Changing a minibinder against a Microbacterium DUF3263 protein

Target, the DUF3263 domain-containing protein from Microbacterium: MITPDDDFGLPDDRARQLLAFAAAHPNLARAEEGIRRELGLTPARYHQLLRRLIDTQQALDIDPMLTHRLRRTRDEAQAELARRLGTAH

Starting binder: MERRRFRGRRDLERAFEEFFRRHPRLSFAVVFLVSDAIESGDPEALEEARRILRRLERALRRA

This is the structural model for those sequences.
Amino acid sequence: MITPDDDFGLPDDRARQLLAFAAAHPNLARAEEGIRRELGLTPARYHQLLRRLIDTQQALDIDPMLTHRLRRTRDEAQAELARRLGTAH
Amino acid sequence: MERRRFRGRRDLERAFEEFFRRHPRLSFAVVFLVSDAIESGDPEALEEARRILRRLERALRRA
Repeated sequence: MITPDDDFGLPDDRARQLLAFAAAHPNLARAEEGIRRELGLTPARYHQLLRRLIDTQQALDIDPMLTHRLRRTRDEAQAELARRLGTAH
Repeated sequence: MERRRFRGRRDLERAFEEFFRRHPRLSFAVVFLVSDAIESGDPEALEEARRILRRLERALRRA
């Protein structure tokens, strides 16, 4: 059972803004200026907030398909990291 | 004391940004390494997270 992060939440407008930005920029690494200009956040802070946001019911209520896709992207990145560290020379 | 915490967070955030530019597909996987330290603001945790991130980057260059 997936449980929402009860300790984390954002104003609804802010949560929608973070999710919409992720939807519009599939490669967030290339969107660094946009993160600063449009969201008023550093890339590190944006990634931190987004990572926590996608585990909430708030994110599921706003955009369930995007939220599940971002969770999958996170899981795939974690698996790739583990593979690369397990094969490091 | 508070200035040291602020500087520690800024340094870690900068290190993460450098990592994510070099390894964009791994950014989500890596952010968990820094999240707790940034939220805590503990200088030792911030420094440890920076060391771990540097060690990870070196390991990834060899892979």

Every structure here, and every gain, loss or tie, is a computed estimate rather than a measurement.

Step 1. Problem: Glu13, in the binder's first helix, rests against target Ala44. Would E13N make the predicted complex more or less stable? Solution: Less stable, so the starting binder remains the parent sequence. The variant has no reliably modelled placement. The lost negative charge may matter, since the target's next residue is Arg45.

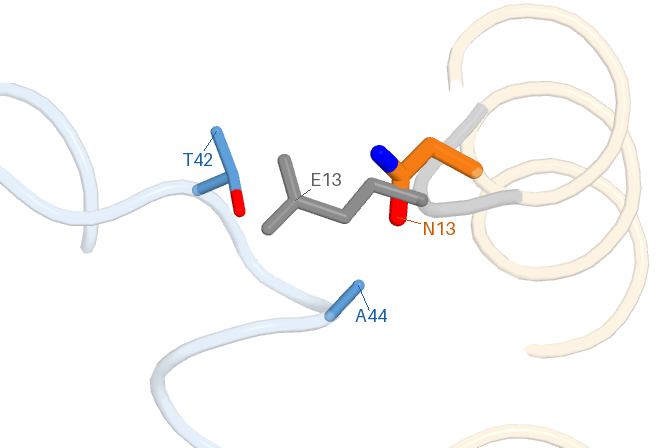
E13N near target Thr42 and Ala44, with the old side chain gray, the new one orange and target residues blue. The close-ups each come from a single predicted structure, whose polar contacts are dashed; only those that persist from model to model count as bonds in the text.

Step 2. Problem: Phe32, in the binder's second helix, lies against target Arg51. Which is predicted to bind more tightly, the F32E variant or the parent sequence? Solution: The variant, which becomes the parent sequence. Glu32 still touches Arg51, now forms a salt bridge with it, and hydrogen-bonds to target Gln78. Binder Ser35 also gains hydrogen bonds to target Gln48. A carboxylate probably suits this charged, polar patch better than a ring.

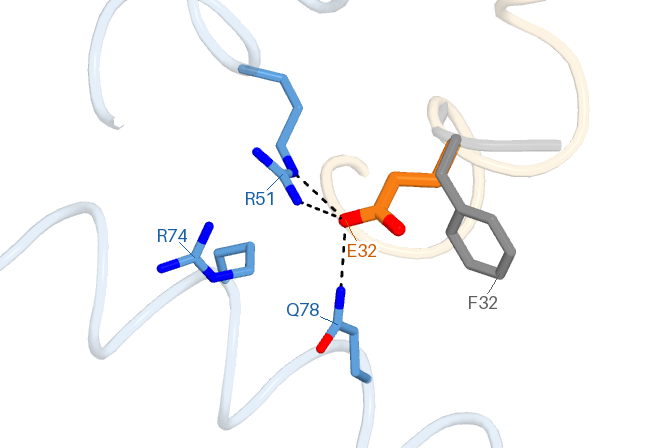
F32E with target Arg51, Arg74 and Gln78.

Step 3. Problem: Binder Glu13 now touches target Thr42 and Ala44. Would the predictions prefer E13R to the parent sequence? Solution: No, the parent sequence is expected to bind far better. No trustworthy arrangement emerges for the variant. Removing the charge here hurt and reversing it is costlier, which suggests that this site favors an acid.

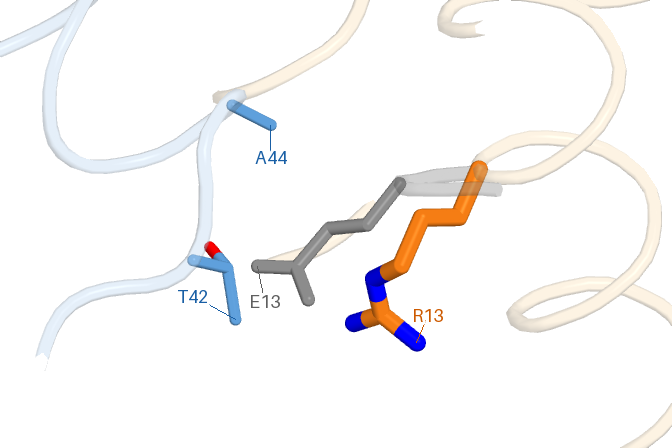
E13R with target Thr42 and Ala44.

Step 4. Problem: Phe28, in the binder's second helix, contacts target His47, Leu50, Arg51, Thr73 and Arg74. Would F28I raise or lower the complex's modelled stability? Solution: It lowers it, and the change is dropped. Ile28 retains only Arg74, and the hydrogen bond from binder Glu32 to target Gln78 disappears. Isoleucine branches close to the backbone and may be the wrong shape to reach toward Leu50 and Arg51.

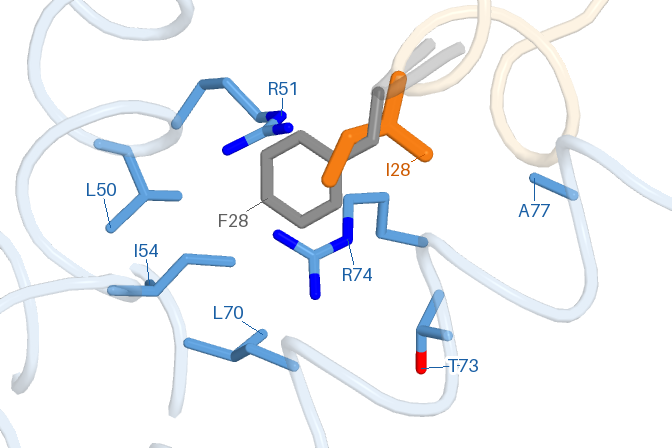
F28I amid target Leu50, Arg51, Ile54, Thr73 and Arg74.

Step 5. Problem: Val31, in the binder's second helix, nestles against target His47, Gln48 and Arg51. Between V31T and the parent sequence, which has the tighter predicted binding? Solution: The parent sequence, which stays. Thr31 keeps His47 and Arg51 but loses Gln48. Threonine is about the size of valine, so the likely cost lies in trading a methyl for a hydroxyl at a closely fitted spot.

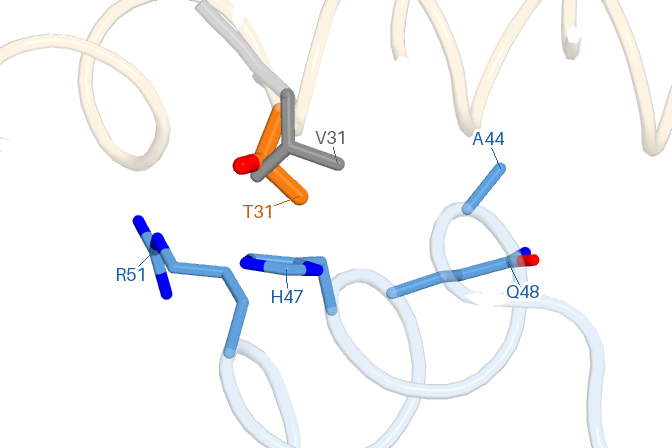
V31T with target Ala44, His47, Gln48 and Arg51.

Step 6. Problem: Binder Pro24, in a loop, grazes target Asn27 and Ala29, and binder Val30 grazes target Leu81. Binder Glu39 hydrogen-bonds to target Gln48 and forms a salt bridge with target Arg52. Would a variant with P24G, V30A and E39Y be favored? Solution: No, the parent sequence is predicted to bind much better. Gly24 and Ala30 make only faint contact, and Tyr39 merely brushes Gln48 and Arg52. Lost polar pairing and a looser loop are both plausible causes, but they cannot be separated.

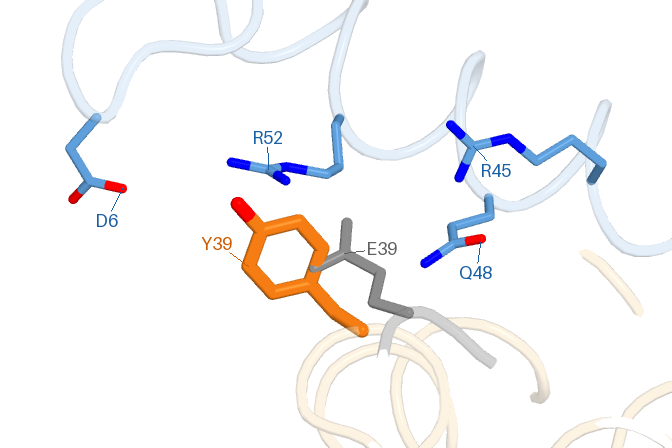
E39Y with target Arg45, Gln48 and Arg52.

Step 7. Problem: Binder Pro24 lightly touches target Asn27 and Ala29, while the binder's own Ala29 sits against target Ala77, Gln78 and Leu81. With P24V and A29F, is the computed complex more or less stable? Solution: Far less stable, and neither change is kept. The binder's position becomes uncertain. A phenyl ring may be too bulky where alanine already meets the target helix, though losing the proline could also contribute.

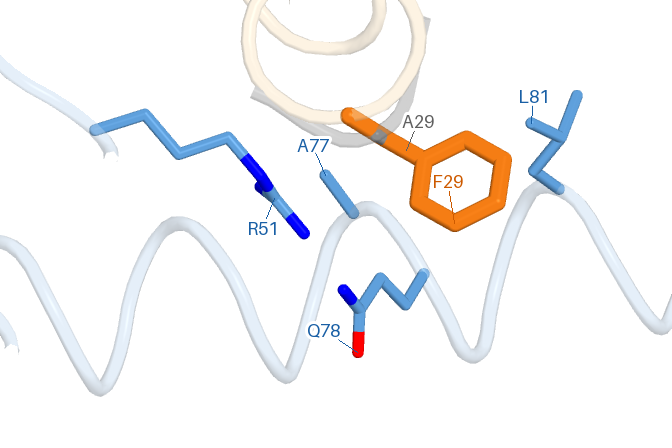
A29F with target Ala77, Gln78 and Leu81.

Step 8. Problem: Binder Phe28 spans target His47, Leu50, Arg51, Thr73 and Arg74, and binder Ala29 meets target Ala77, Gln78 and Leu81. Which should bind more tightly in the model, the parent sequence or a variant with F28L and A29V? Solution: The variant, now the parent sequence. Leu28 touches Leu50 and Arg51, which isoleucine missed, and Val29 touches Arg74, Ala77 and Gln78. Shrinking one side chain while enlarging its neighbor may improve the fit, but the credit belongs to the pair.

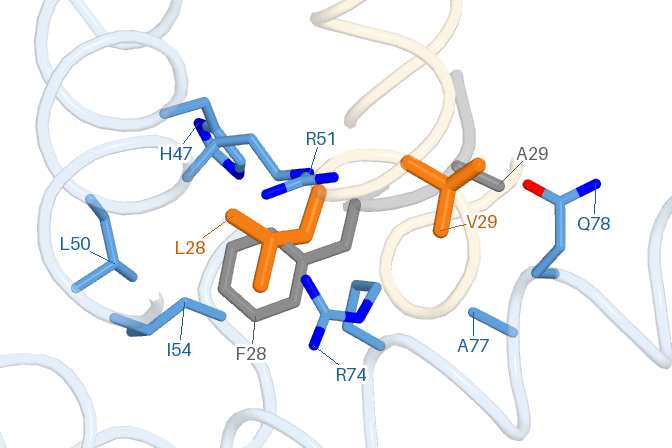
F28L and A29V with target Leu50, Arg51, Arg74, Ala77 and Gln78.

Step 9. Problem: Binder Val31 contacts target His47, Gln48 and Arg51, and binder Glu32 pairs with that arginine. Would V31S with E32Y be preferred for engaging the target? Solution: No, predicted binding is far poorer, and the parent sequence stands. The variant finds no dependable placement. It gives up a nonpolar side chain and a salt bridge at once, and either loss could matter.

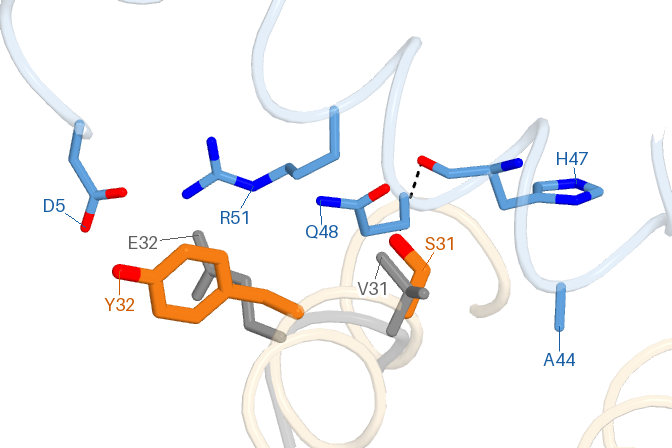
V31S and E32Y with target His47, Gln48 and Arg51.

Step 10. Problem: Phe16, in the binder's first helix, leans on target Ala44 and His47. Would F16M leave the predicted complex more or less stable? Solution: More stable, so F16M joins the parent sequence. Met16 touches only Ala44, while binder Ser27 now contacts and hydrogen-bonds to His47. Binder Phe20 loses target Leu28, Ala29 and Pro43. Flexible methionine may let the binder settle differently around the histidine, repaying those losses.

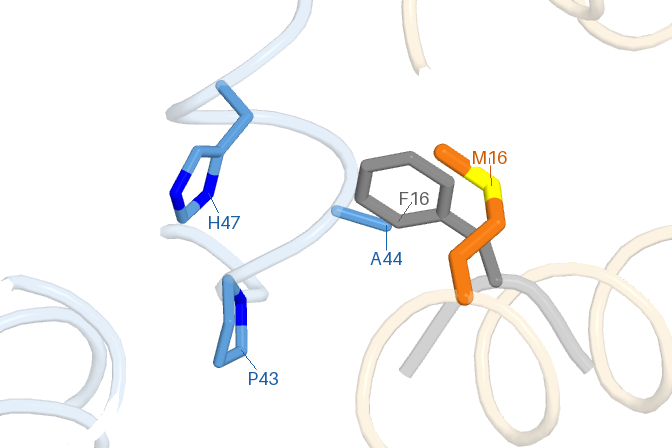
F16M with target Pro43, Ala44 and His47.

Step 11. Problem: Binder Val31 still meets target His47, Gln48 and Arg51. Compare V31S alone with the parent sequence: which is expected to bind more tightly? Solution: The parent sequence, by a wide margin. Ser31 reaches only His47. Being both smaller and more polar than valine, serine probably leaves this spot underfilled.

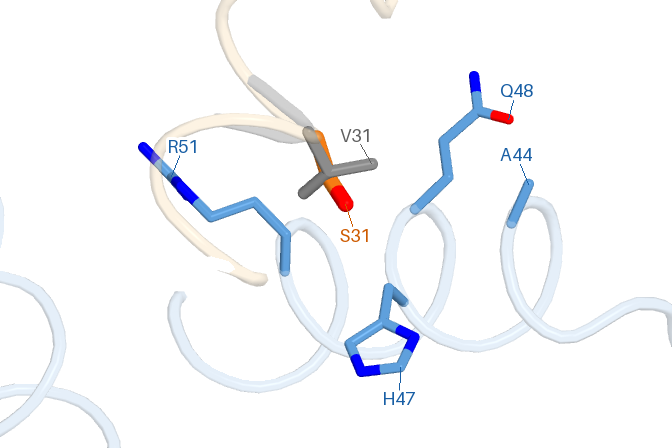
V31S with target Ala44, His47, Gln48 and Arg51.

Step 12. Problem: Binder Glu17 forms a salt bridge with target Arg36 and touches target Pro43, but lies near the like charge of target Glu32. Binder Leu60 and Ala63 both contact target Arg84, Leu60 also through a backbone hydrogen bond. Would the predictions favor E17V, L60R and A63I together? Solution: No, the parent sequence is modelled to bind better. Val17 touches target Glu32, Arg60 holds no lasting contact, and Ile63 skims target Glu80. Binder Ser27 also loses target His47. Any relief from repulsion seems outweighed by the lost interactions, with no single change clearly responsible.

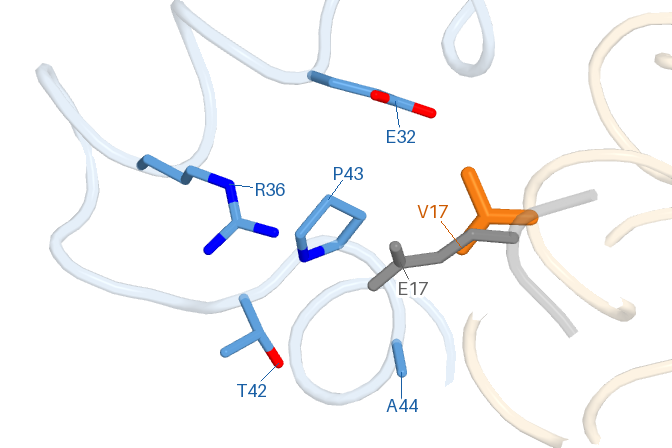
E17V with target Glu32, Arg36 and Pro43.

Step 13. Problem: Binder Phe20 lies against target His47, and binder Ser27 hydrogen-bonds to it. Would F20K with S27N raise or lower predicted stability? Solution: It falls sharply, and both changes are discarded. The model yields no convincing complex. Altering two of the histidine's partners together, one from aromatic to charged, may disrupt the fit around it.

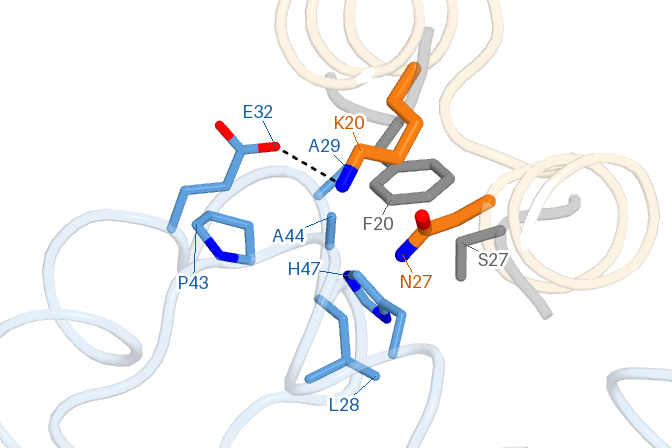
F20K and S27N with target Leu28, Ala29, Pro43 and His47.

Step 14. Problem: In the binder's loop, His23 has no consistent target contact and Leu26 touches target Ala77. Binder Ala63 touches target Arg84. Which has the stronger predicted binding, the parent sequence or a variant with H23F, L26F and A63E? Solution: The variant, and all three changes carry forward. Phe26 covers target Ala77, Glu80 and Leu81, and binder Leu60 regains Leu81, though binder Arg25 loses its salt bridge to Glu80. Phe23 and Glu63 make no persistent contact. Broader nonpolar coverage is a plausible reason, but L26F is not tested alone.

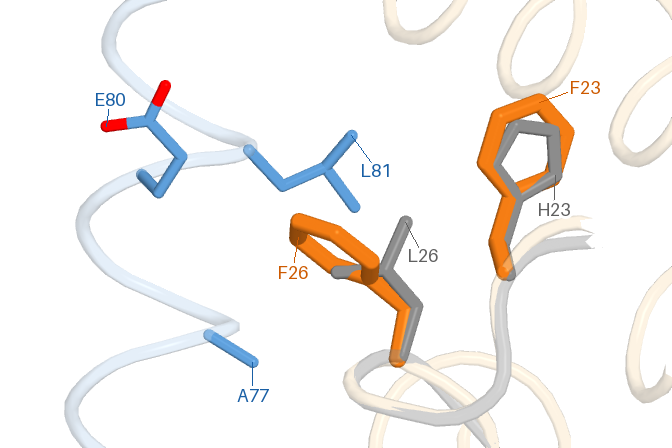
L26F and H23F with target Ala77, Glu80 and Leu81.

Step 15. Problem: Binder Val31 contacts target His47, Gln48 and Arg51, binder Ser35 hydrogen-bonds to Gln48, and binder Glu63 has no stable partner. Would a variant with V31S, S35D and E63Q be preferred? Solution: No, the parent sequence keeps the better computed binding. Ser31 touches only His47, and Gln63 brushes target Arg84. Asp35 retains the hydrogen bond and forms a salt bridge with Arg51, but binder Glu32 loses its own. Exchanging one bridge for another apparently cannot offset losing the valine.

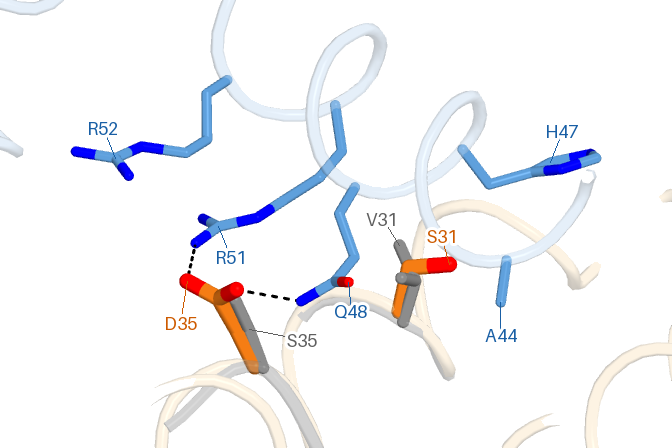
V31S and S35D with target His47, Gln48, Arg51 and Arg52.

Step 16. Problem: Binder Pro24 skims target Asn27 and Ala29, and binder Val29 fits against target Arg74, Ala77 and Gln78. With P24W and V29E, would the modelled complex be more or less stable? Solution: Much less stable, so the parent sequence is retained. For all its bulk, Trp24 only grazes target Pro26 through Ala29. Glu29 touches target Gln78 and Leu81, losing Arg74 and Ala77. An unpaired charge against this partly nonpolar surface may be costly, as may removing the proline.

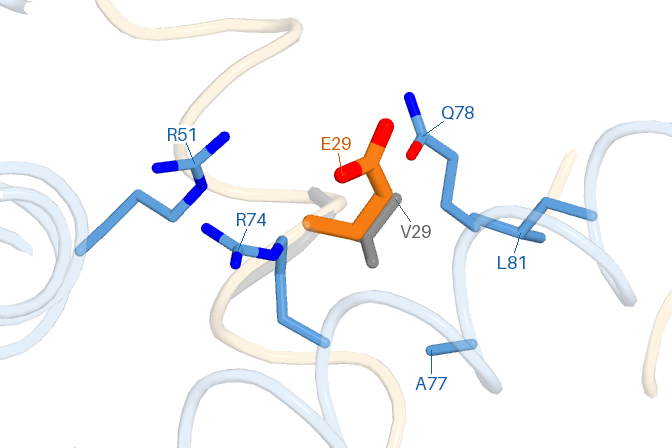
V29E with target Arg74, Ala77, Gln78 and Leu81.

Step 17. Problem: Binder Leu28 contacts target Arg51 and Arg74, binder Val29 contacts target Arg74, Ala77 and Gln78, and binder Glu32 pairs with Arg51. Which is predicted to bind more tightly, the parent sequence or a variant with L28W, V29A and E32R? Solution: The parent sequence, by far. The variant cannot be placed reliably. Tryptophan may crowd its site, alanine offers less surface, and Arg32 could repel Arg51, but their shares are unknown.

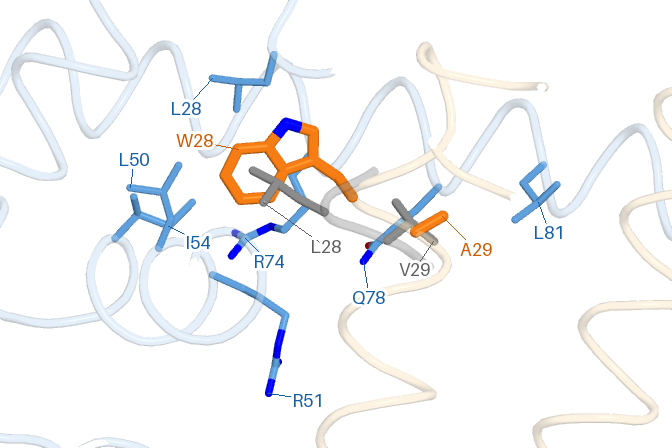
L28W and V29A with target Leu50, Arg51, Arg74 and Gln78.

Step 18. Problem: Binder Val31 touches target His47, Gln48 and Arg51 in the present parent sequence. Would V31S alone be favored in this setting? Solution: No, the parent sequence is again predicted to bind better. Ser31 keeps His47 and Gln48 but loses Arg51, while binder Glu39 gains a salt bridge to target Arg52. The penalty is milder than in step 11, yet it again suggests that serine cannot replace valine's nonpolar bulk.

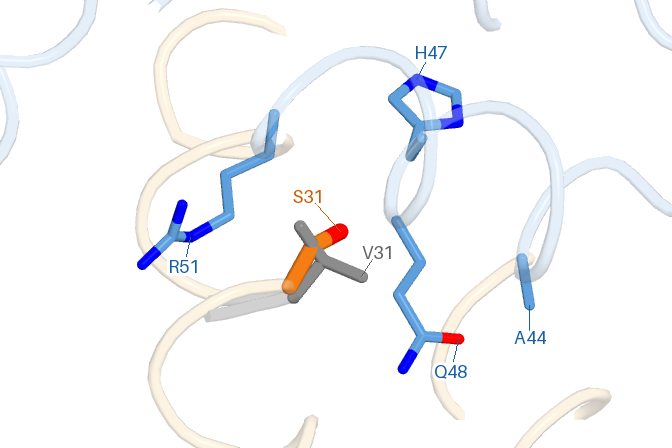
V31S with target Ala44, His47, Gln48 and Arg51.

The best design overall is the parent sequence from step 14, carrying F16M, H23F, L26F, F28L, A29V, F32E and A63E. It is predicted to bind far better than the starting binder, with a confidently modelled interface.

Its sequence is: MERRRFRGRRDLERAMEEFFRRFPRFSLVVVELVSDAIESGDPEALEEARRILRRLERALRRE

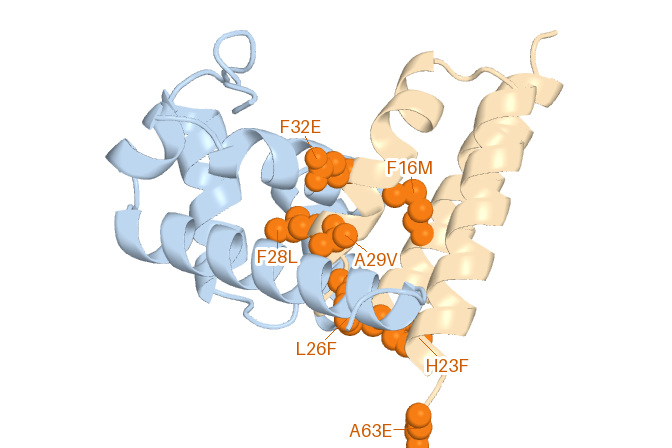
The whole final complex, with the target pale blue, the binder pale orange and side chains that differ from the start as orange spheres.

The predictions favor a binder whose second helix fits compact nonpolar side chains against the target: Leu28 at target Arg51 and Arg74, Val29 at target Arg74, Ala77 and Gln78, and Val31 at target His47, Gln48 and Arg51. Acids suit the target's arginines, with binder Glu32 pairing with Arg51, Glu13 with Arg45 and Glu17 with Arg36. The best design also places binder Met16 on target Ala44, Phe20 on target His47, and Ser35 within hydrogen-bonding reach of target Gln48. Binder Phe26, Leu56 and Leu60 cover the nonpolar patch around target Leu81.

The predictions most clearly disfavor serine or threonine at binder position 31, asparagine or arginine at 13, and isoleucine at 28. Replacing binder Pro24, Phe20 or Glu32, or introducing tryptophan at 28 or phenylalanine or glutamate at 29, also looks risky, although that evidence comes only from combined changes.